# Shaping a minibinder to the surface of RelE

The binder covers a surface of the toxin RelE, from Thermotogae, that spans helices, strands and their adjoining loops and is rich in lysine and arginine. The binder itself has 63 residues, with two helices joined by a long central loop.

Target sequence: MELVRWKNYSVYFFDEERSNDYVGDFIDTLYEKDSATAARILNLFIKRLAEGKGVTQECYDQHLKGIASFDIFEYRDKSTLLKKQIRIYFGAHGQTKTLVFVCAGFKGSKAEQNRDIDTAKQRYRRYISRF

Starting binder: PKLSNATAGQASRYDGEIVAFFAERGLDYYVPAFADDDSPMSDADWVLYDRLEQEFIRRFEAR

Modelled complex:
Amino acid sequence: MELVRWKNYSVYFFDEERSNDYVGDFIDTLYEKDSATAARILNLFIKRLAEGKGVTQECYDQHLKGIASFDIFEYRDKSTLLKKQIRIYFGAHGQTKTLVFVCAGFKGSKAEQNRDIDTAKQRYRRYISRF
Amino acid sequence: PKLSNATAGQASRYDGEIVAFFAERGLDYYVPAFADDDSPMSDADWVLYDRLEQEFIRRFEAR
Repeated sequence: MELVRWKNYSVYFFDEERSNDYVGDFIDTLYEKDSATAARILNLFIKRLAEGKGVTQECYDQHLKGIASFDIFEYRDKSTLLKKQIRIYFGAHGQTKTLVFVCAGFKGSKAEQNRDIDTAKQRYRRYISRF
Repeated sequence: PKLSNATAGQASRYDGEIVAFFAERGLDYYVPAFADDDSPMSDADWVLYDRLEQEFIRRFEAR
């Protein structure tokens, strides 16, 4: 039997009452600049998770890194066309079986990445404070 | 994001085949994605990866 994480989880795109969620804003930008990469990430990662299929162990090992005692995860990808690395952050909320997508962007400097991670933590904690 | 914008189909096959294409040439397709914090890809590395990815795309779309 293949190992699969987060099977039967739902996804939530954190939006703080915005018209578009934070990750959606980034994906729309990526679609404008590199539609093939945006479509690949959306189909191979985000849509599969939204369908409750989880991630295989291979995908987990290759694309994901646990952060903040593994409450927050960093999805790692790239755009060869744009010559940029891509980071998407989500929290795995076991109580509600929900993957909470909170932050996404192109990889910046160490300081910028730390700010993105702090932003992801703040948004995730705001989400889970409701439960 | 709007999941209705997602296109099913070729994404999974593309990903598996491009990984294999790079591996046949001794390269890890996703190494640029995993570069650690303050060590971005060199310009030469990006040029090489772009050239190979464009060649893969030409072959993939011809089928």

Every structure here is modelled, and every verdict on binding is a prediction drawn from those models, with nothing measured. Each candidate is made from the incumbent, the best design so far, and compared with it. Target residues are marked as RelE's or the target's, and all others belong to the binder.

## The N-terminal region, central loop and second helix

Q: What does P1M/T7S/W46E do? In the N-terminal loop, P1 rests on RelE's F13 and T7 grazes its N43. In helix 2, W46 lies against target T80 and K83.

A: It is predicted to be deleterious. The candidate cannot be placed reliably on RelE. Losing the broad tryptophan ring may matter, but the three mutations cannot be separated.

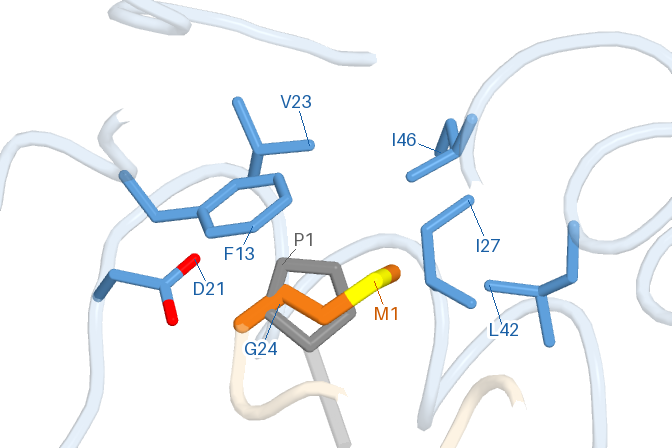
P1M near RelE's F13 and L42, with the old side chain gray, the new one orange and target residues blue. Each close-up shows one of several predicted models, with close polar atoms joined by dashes; the text follows the consensus of the predictions, so the two can differ.

Q: How does A11W/W46E fare? A11 in helix 1 touches RelE's L44, while W46 covers its T80 and K83.

A: It comes out behind in the prediction, with no dependable binding geometry. Crowding at position 11 or lost packing at position 46 could be responsible.

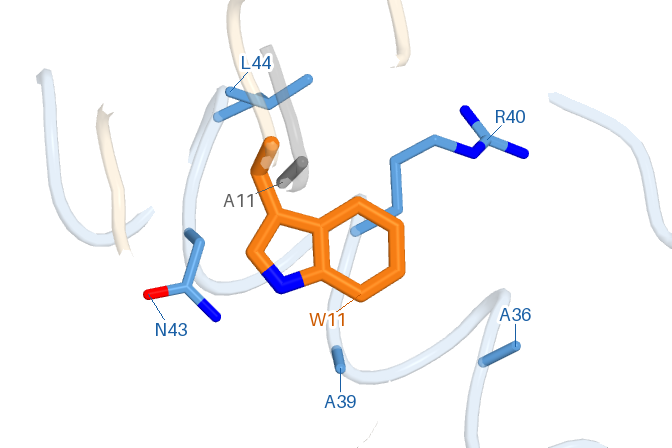
A11W beside RelE's R40, N43 and L44.

Q: What about A11M/Y30E/A33W? A11 meets target L44. In the central loop, Y30 hydrogen-bonds to RelE's R40 and touches its H63, and A33 sits against target D77 and K78, its backbone bonded to target R87.

A: The calculation disfavors it. Its placement is uncertain, so a poor fit for tryptophan at position 33 is only a guess.

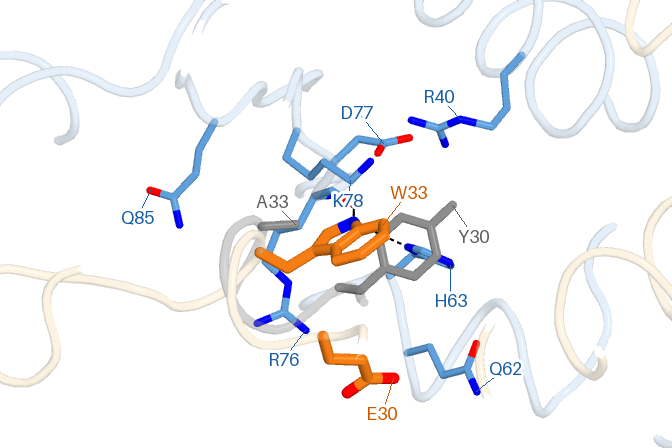
A33W and Y30E among RelE's R40, H63, D77 and K78.

Q: Where does P32Q/A35E/W46Y rank? P32 touches RelE's K78 and bonds through its backbone to target Q85. Loop residue A35 skims target Q85, R87 and K107, and W46 meets target T80 and K83.

A: Far behind in the prediction. No trustworthy pose emerges. Removing proline may loosen the loop, though either other mutation could contribute.

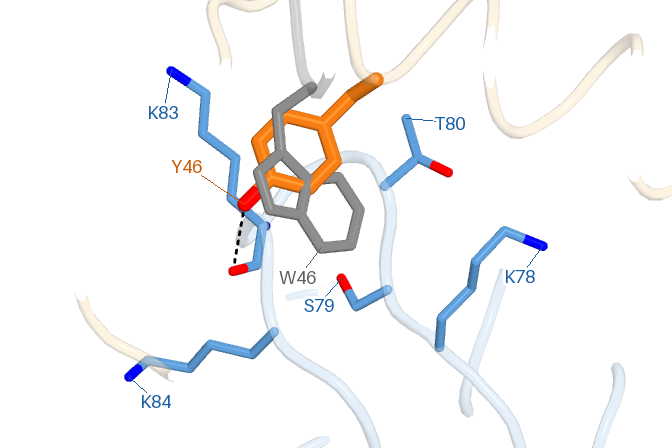
W46Y near RelE's K78, T80 and K83.

## The two helices and their neighbors

Q: What happens with G16R, at a helix 1 position that has no lasting contact with RelE?

A: It is predicted to be strongly beneficial and becomes the incumbent. R16 makes no steady contact either, but the binder shifts, bringing L3 against RelE's A36 and Y14 against its R40. Direct contacts at position 16 do not explain the gain, though replacing flexible glycine may steady the helix.

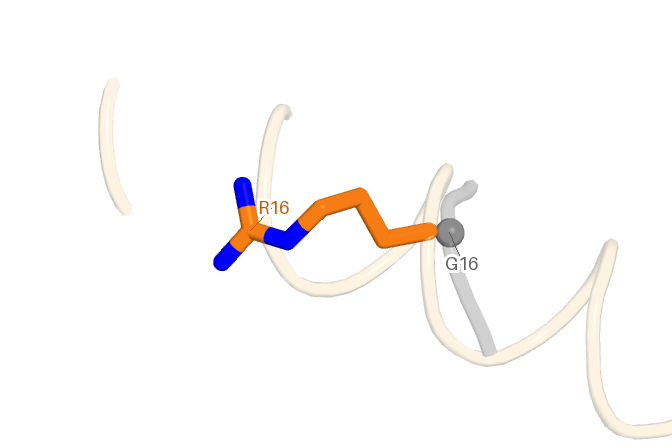
G16R, with no target residue close enough to draw.

Q: How does A6L/D50H compare? Loop residue A6 brushes RelE's N43, and D50 in helix 2 just reaches its T80 and L81.

A: It comes out ahead in the prediction, and both mutations are carried forward. H50 hydrogen-bonds to target T80 and lies against target T80 and L81, while L6 only grazes target N43, L44 and K47. Elsewhere Y14 gains RelE's L44, and E53 loses a salt bridge to its K78. A ring that can both pack and bond plausibly suits the threonine and leucine pair, but the credit is shared.

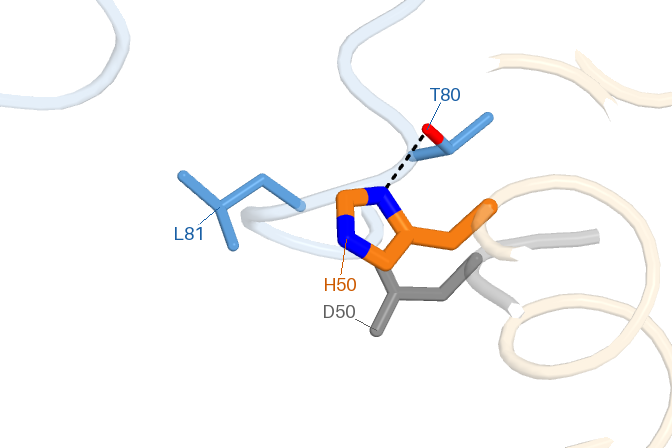
D50H beside RelE's T80 and L81.

Q: What follows from H50Y, which replaces that histidine on RelE's T80 and L81?

A: The calculation strongly disfavors it. Y50 touches both residues but lacks the hydrogen bond, and the N-terminal contacts rearrange. Packing alone seems insufficient, perhaps because tyrosine's hydroxyl sits too far out to replace histidine's nitrogen.

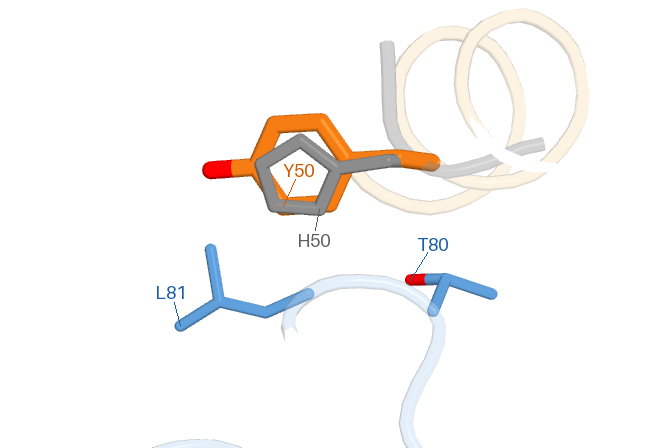
H50Y next to RelE's T80 and L81.

Q: What does L3W/F34E/W46Y bring? L3 touches RelE's A36 and makes a backbone bond to its N43. Loop residue F34 rests on target Q62 and R76, and W46 spans target K78, T80, K83 and K84.

A: It is predicted to be strongly deleterious. The binder shifts. W3 keeps target A36 and Y46 meets target T80, L81 and K83, but E34 scarcely reaches target K65 and R76. A complementary charge may be a poor substitute for ring packing.

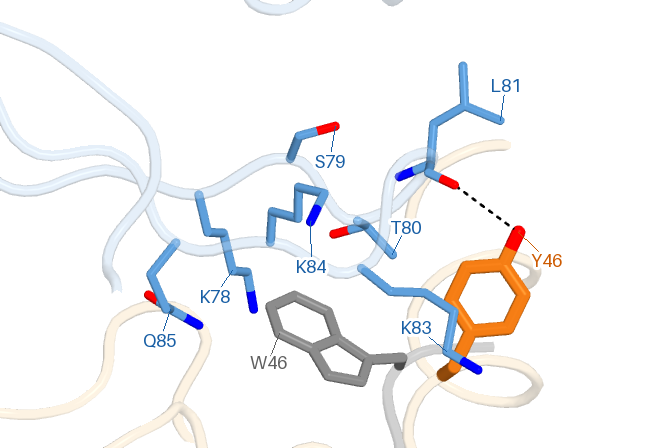
W46Y among RelE's K78, T80, L81 and K83.

Q: And Y30L/F34D/H50M? Y30 now lies on RelE's Q62 and H63, F34 lies on its Q62 and R76, and H50 engages its T80 and L81.

A: This candidate falls far behind in the prediction. In a shifted pose, L30 retains only target H63, D34 merely brushes target K110, and M50 touches target T80 without bonding. Removing these rings probably thins the interface in several places.

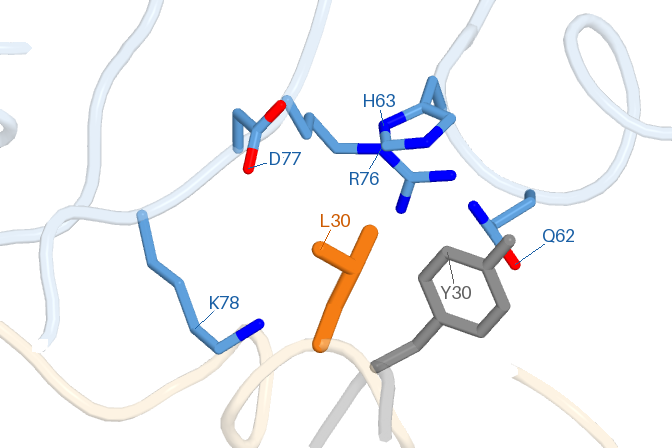
Y30L near RelE's Q62 and H63.

Q: What is the effect of Y14I, where a helix 1 tyrosine leans on RelE's R40 and L44?

A: It is disfavored by the calculation. I14 holds no steady contact, suggesting that the shorter, branched side chain cannot reach the surface the ring covers.

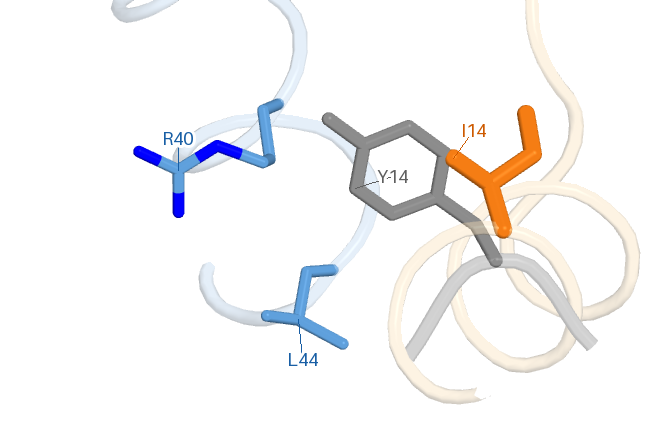
Y14I with RelE's R40 and L44.

## The binder's loops along RelE's helices and strands

Q: How does L3F/A33Q/D43Q do? L3 contacts RelE's A36 and N43, and A33 contacts its D77, K78 and R87. D43 in helix 2 forms a salt bridge with target K83.

A: The prediction puts it far behind. The pose moves, F3 meets target Y31 and L42, and Q33 bonds to the backbone of target R76. Q43 keeps only a hydrogen bond to target K83, while Y29 loses its bond to target K78 and P32 its packing there. These losses may outweigh the additions.

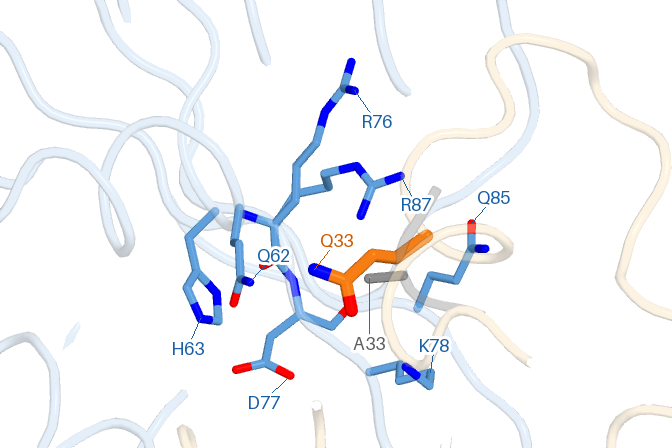
A33Q beside RelE's R76, D77, K78 and R87.

Q: What comes of L6R, given that L6 only skims RelE's N43, L44 and K47?

A: It is predicted to be deleterious. R6 makes a backbone bond to target N43, but L3 loses its own bond there and its contact with target A36. Another positive charge may sit poorly beside this basic helix.

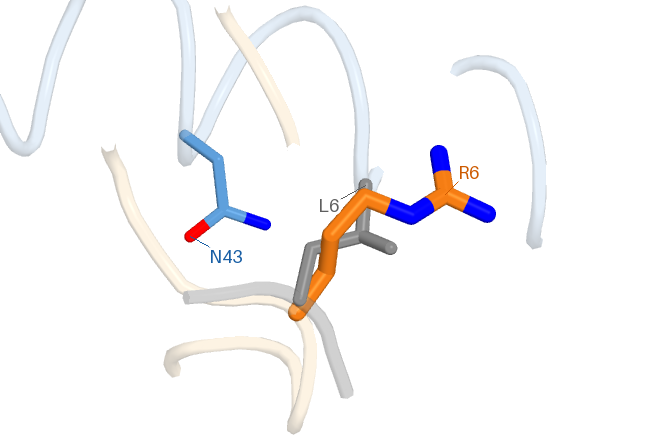
L6R near RelE's N43, with the old binder laid onto the new pose.

Q: Where does D15H/A33V/D38V land? D15 in helix 1 grazes RelE's L44, and loop residue D38 grazes its K110. A33 lies on target D77 and K78, with a backbone bond to target R87.

A: The calculation strongly favors it, and all three mutations enter the incumbent. H15 settles against target E58 and C59. V33 adds target R76 to alanine's contacts, and V38 lightly touches target Q85, G108 and S109. S12 and R16 now engage target E58 and L6 bonds to target R48, while L3 and A11 give up earlier contacts. Fuller loop packing and one less acid facing target E58 are plausible reasons, but no mutation is isolated.

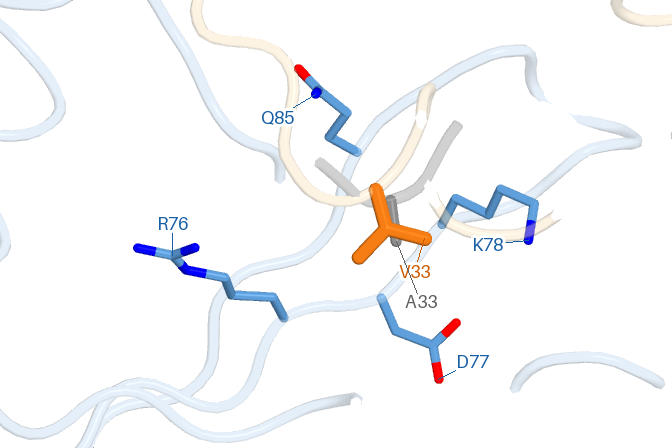
A33V with RelE's R76, D77, K78 and Q85.

Q: What about L6D/A11Q/D37Q? L6 has its backbone bond to RelE's R48, A11 brushes target R48 and T56, and loop residue D37 brushes target Q85 and K107.

A: It comes out far behind in the prediction. Q11 gains hydrogen bonds to target L44 and T56, and Q37 changes little. D6 loses contact, however, and R16 no longer lies against target E58. The new bonds may not repay those losses.

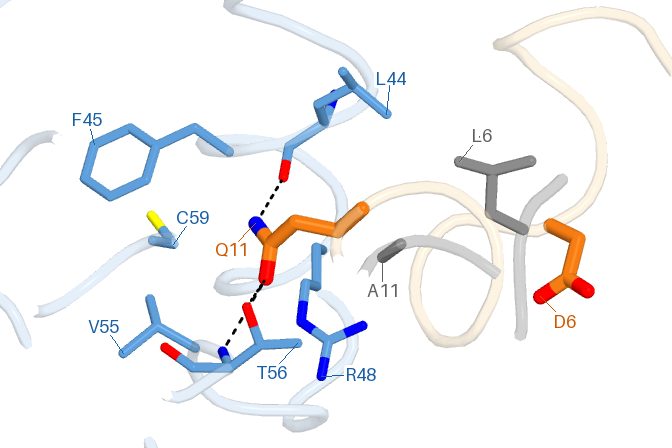
A11Q and L6D near RelE's L44, R48, T56 and C59.

## The patches around RelE's E58 and T80

Q: How does T7Y/H50M fare? T7 just reaches RelE's R48, while H50 bonds to its T80 and touches its L81.

A: The pair is predicted to be strongly deleterious, and no reliable complex emerges. Losing histidine's bond would fit the earlier replacements of H50, although the bulky Y7 could also contribute.

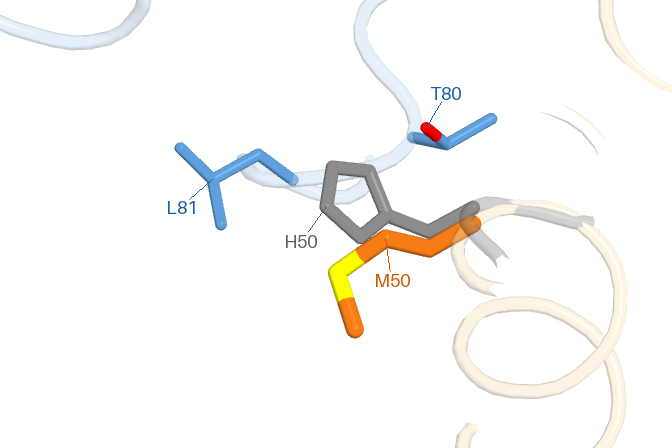
H50M by RelE's T80 and L81.

Q: What does T7S/Y30D do? T7 grazes RelE's R48, and Y30 both rests against and hydrogen-bonds to its Q62 and H63.

A: It is heavily disfavored by the calculation. S7 behaves much like threonine, whereas D30 only skims target Q62. The likelier cause is that aspartate lacks tyrosine's reach and flat surface.

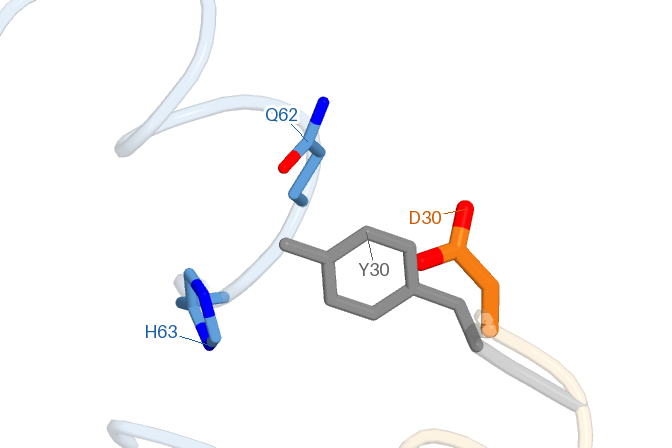
Y30D beside RelE's Q62 and H63.

Q: And S12I/D43Y? S12 in helix 1 hydrogen-bonds to RelE's E58, and D43 lies against its K83 in a salt bridge.

A: The prediction leaves it far behind, without a dependable pose. Isoleucine's side chain cannot hydrogen-bond and tyrosine has no charge, so both polar anchors are probably weakened.

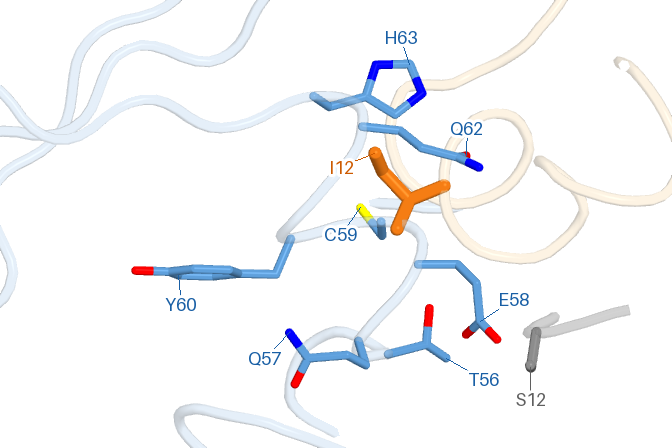
S12I near RelE's T56, E58 and C59, with the variant laid onto the earlier design's pose.

Q: What results from T7E/E53D? T7 brushes RelE's R48. E53 in helix 2 forms a salt bridge with target R40 and a hydrogen bond with target T80.

A: The calculation strongly disfavors it. E7 has no steady contact, and L6 loses its bond to target R48. D53 keeps target T80 but pairs with target K78 instead. The shorter acid may be unable to reach target R40, though its share of the loss is unknown.

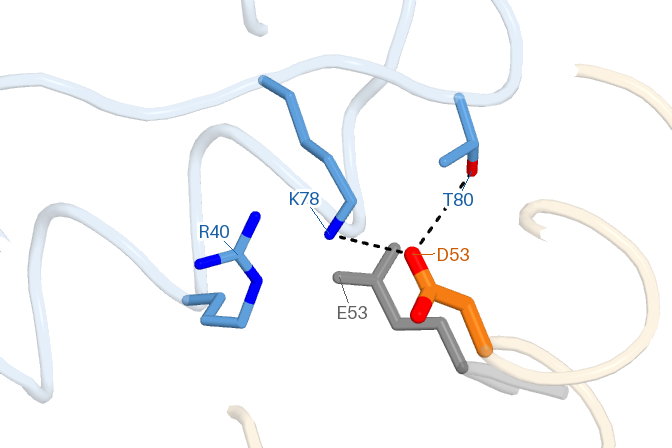
E53D among RelE's R40, K78 and T80.

Q: How does S12H/H15S/Y30S compare? S12 bonds to RelE's E58, H15 lies on its E58 and C59, and Y30 engages its Q62 and H63.

A: It is predicted to be strongly deleterious. H12 turns to target E2 and T56, S15 makes a backbone bond to target Q62, and S30 has no lasting contact. The serines are probably too small to replace the rings.

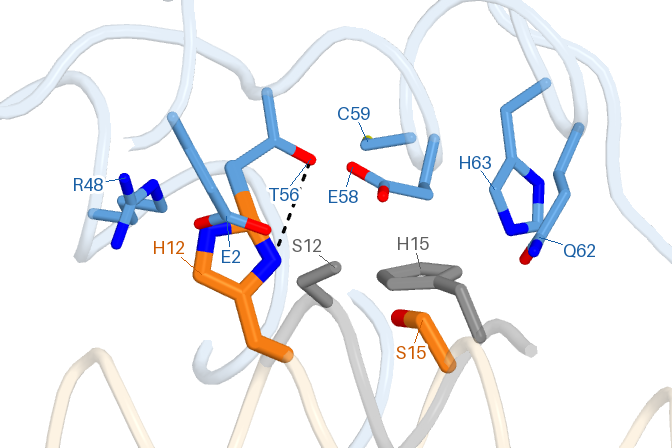
S12H and H15S near RelE's E2, T56, E58 and Q62.

## The whole interface

The best design carries A6L/D15H/G16R/A33V/D38V/D50H. It comes out far ahead of the start in the prediction, and its interface is modelled with confidence.

Final binder: PKLSNLTAGQASRYHREIVAFFAERGLDYYVPVFADDVSPMSDADWVLYHRLEQEFIRRFEAR

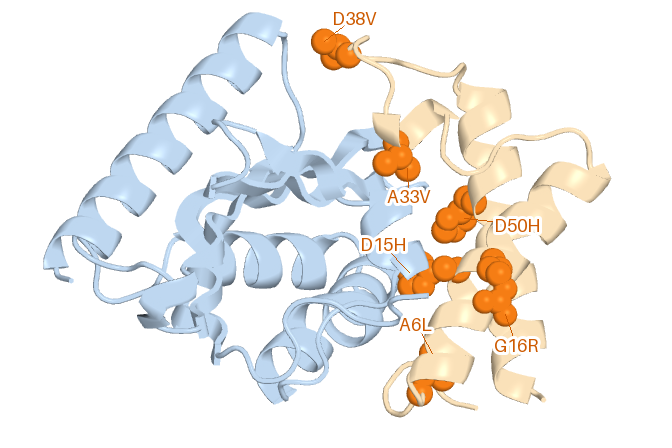
The final complex, with RelE pale blue, the binder pale orange and side chains that differ from the start as orange spheres.

Along RelE's helices, the predictions favor a small hydrogen-bonding residue at position 12, histidine at 15 and arginine at 16, all gathered around target E58. They also favor tyrosine at 14 against target L44, and at 30 against target Q62 and H63.

Along the strands, they favor a central loop whose backbone bonds to target K78, Q85 and R87. P32 and a compact hydrophobic residue at 33 supply packing, as does the ring of F34 on target Q62 and R76.

In helix 2, they favor tryptophan at 46 and histidine at 50 around target T80, flanked by aspartate at 43 for target K83 and glutamate at 53 for target R40.

The predictions disfavor trading interface rings for small or acidic side chains, even on this basic surface, as well as charge at position 6, glycine at 16 and loss of the hydrogen bond at 50. Single mutations support the preferences at 6, 14, 16 and 50, while the rest are inferred from combined mutations and modelled contacts.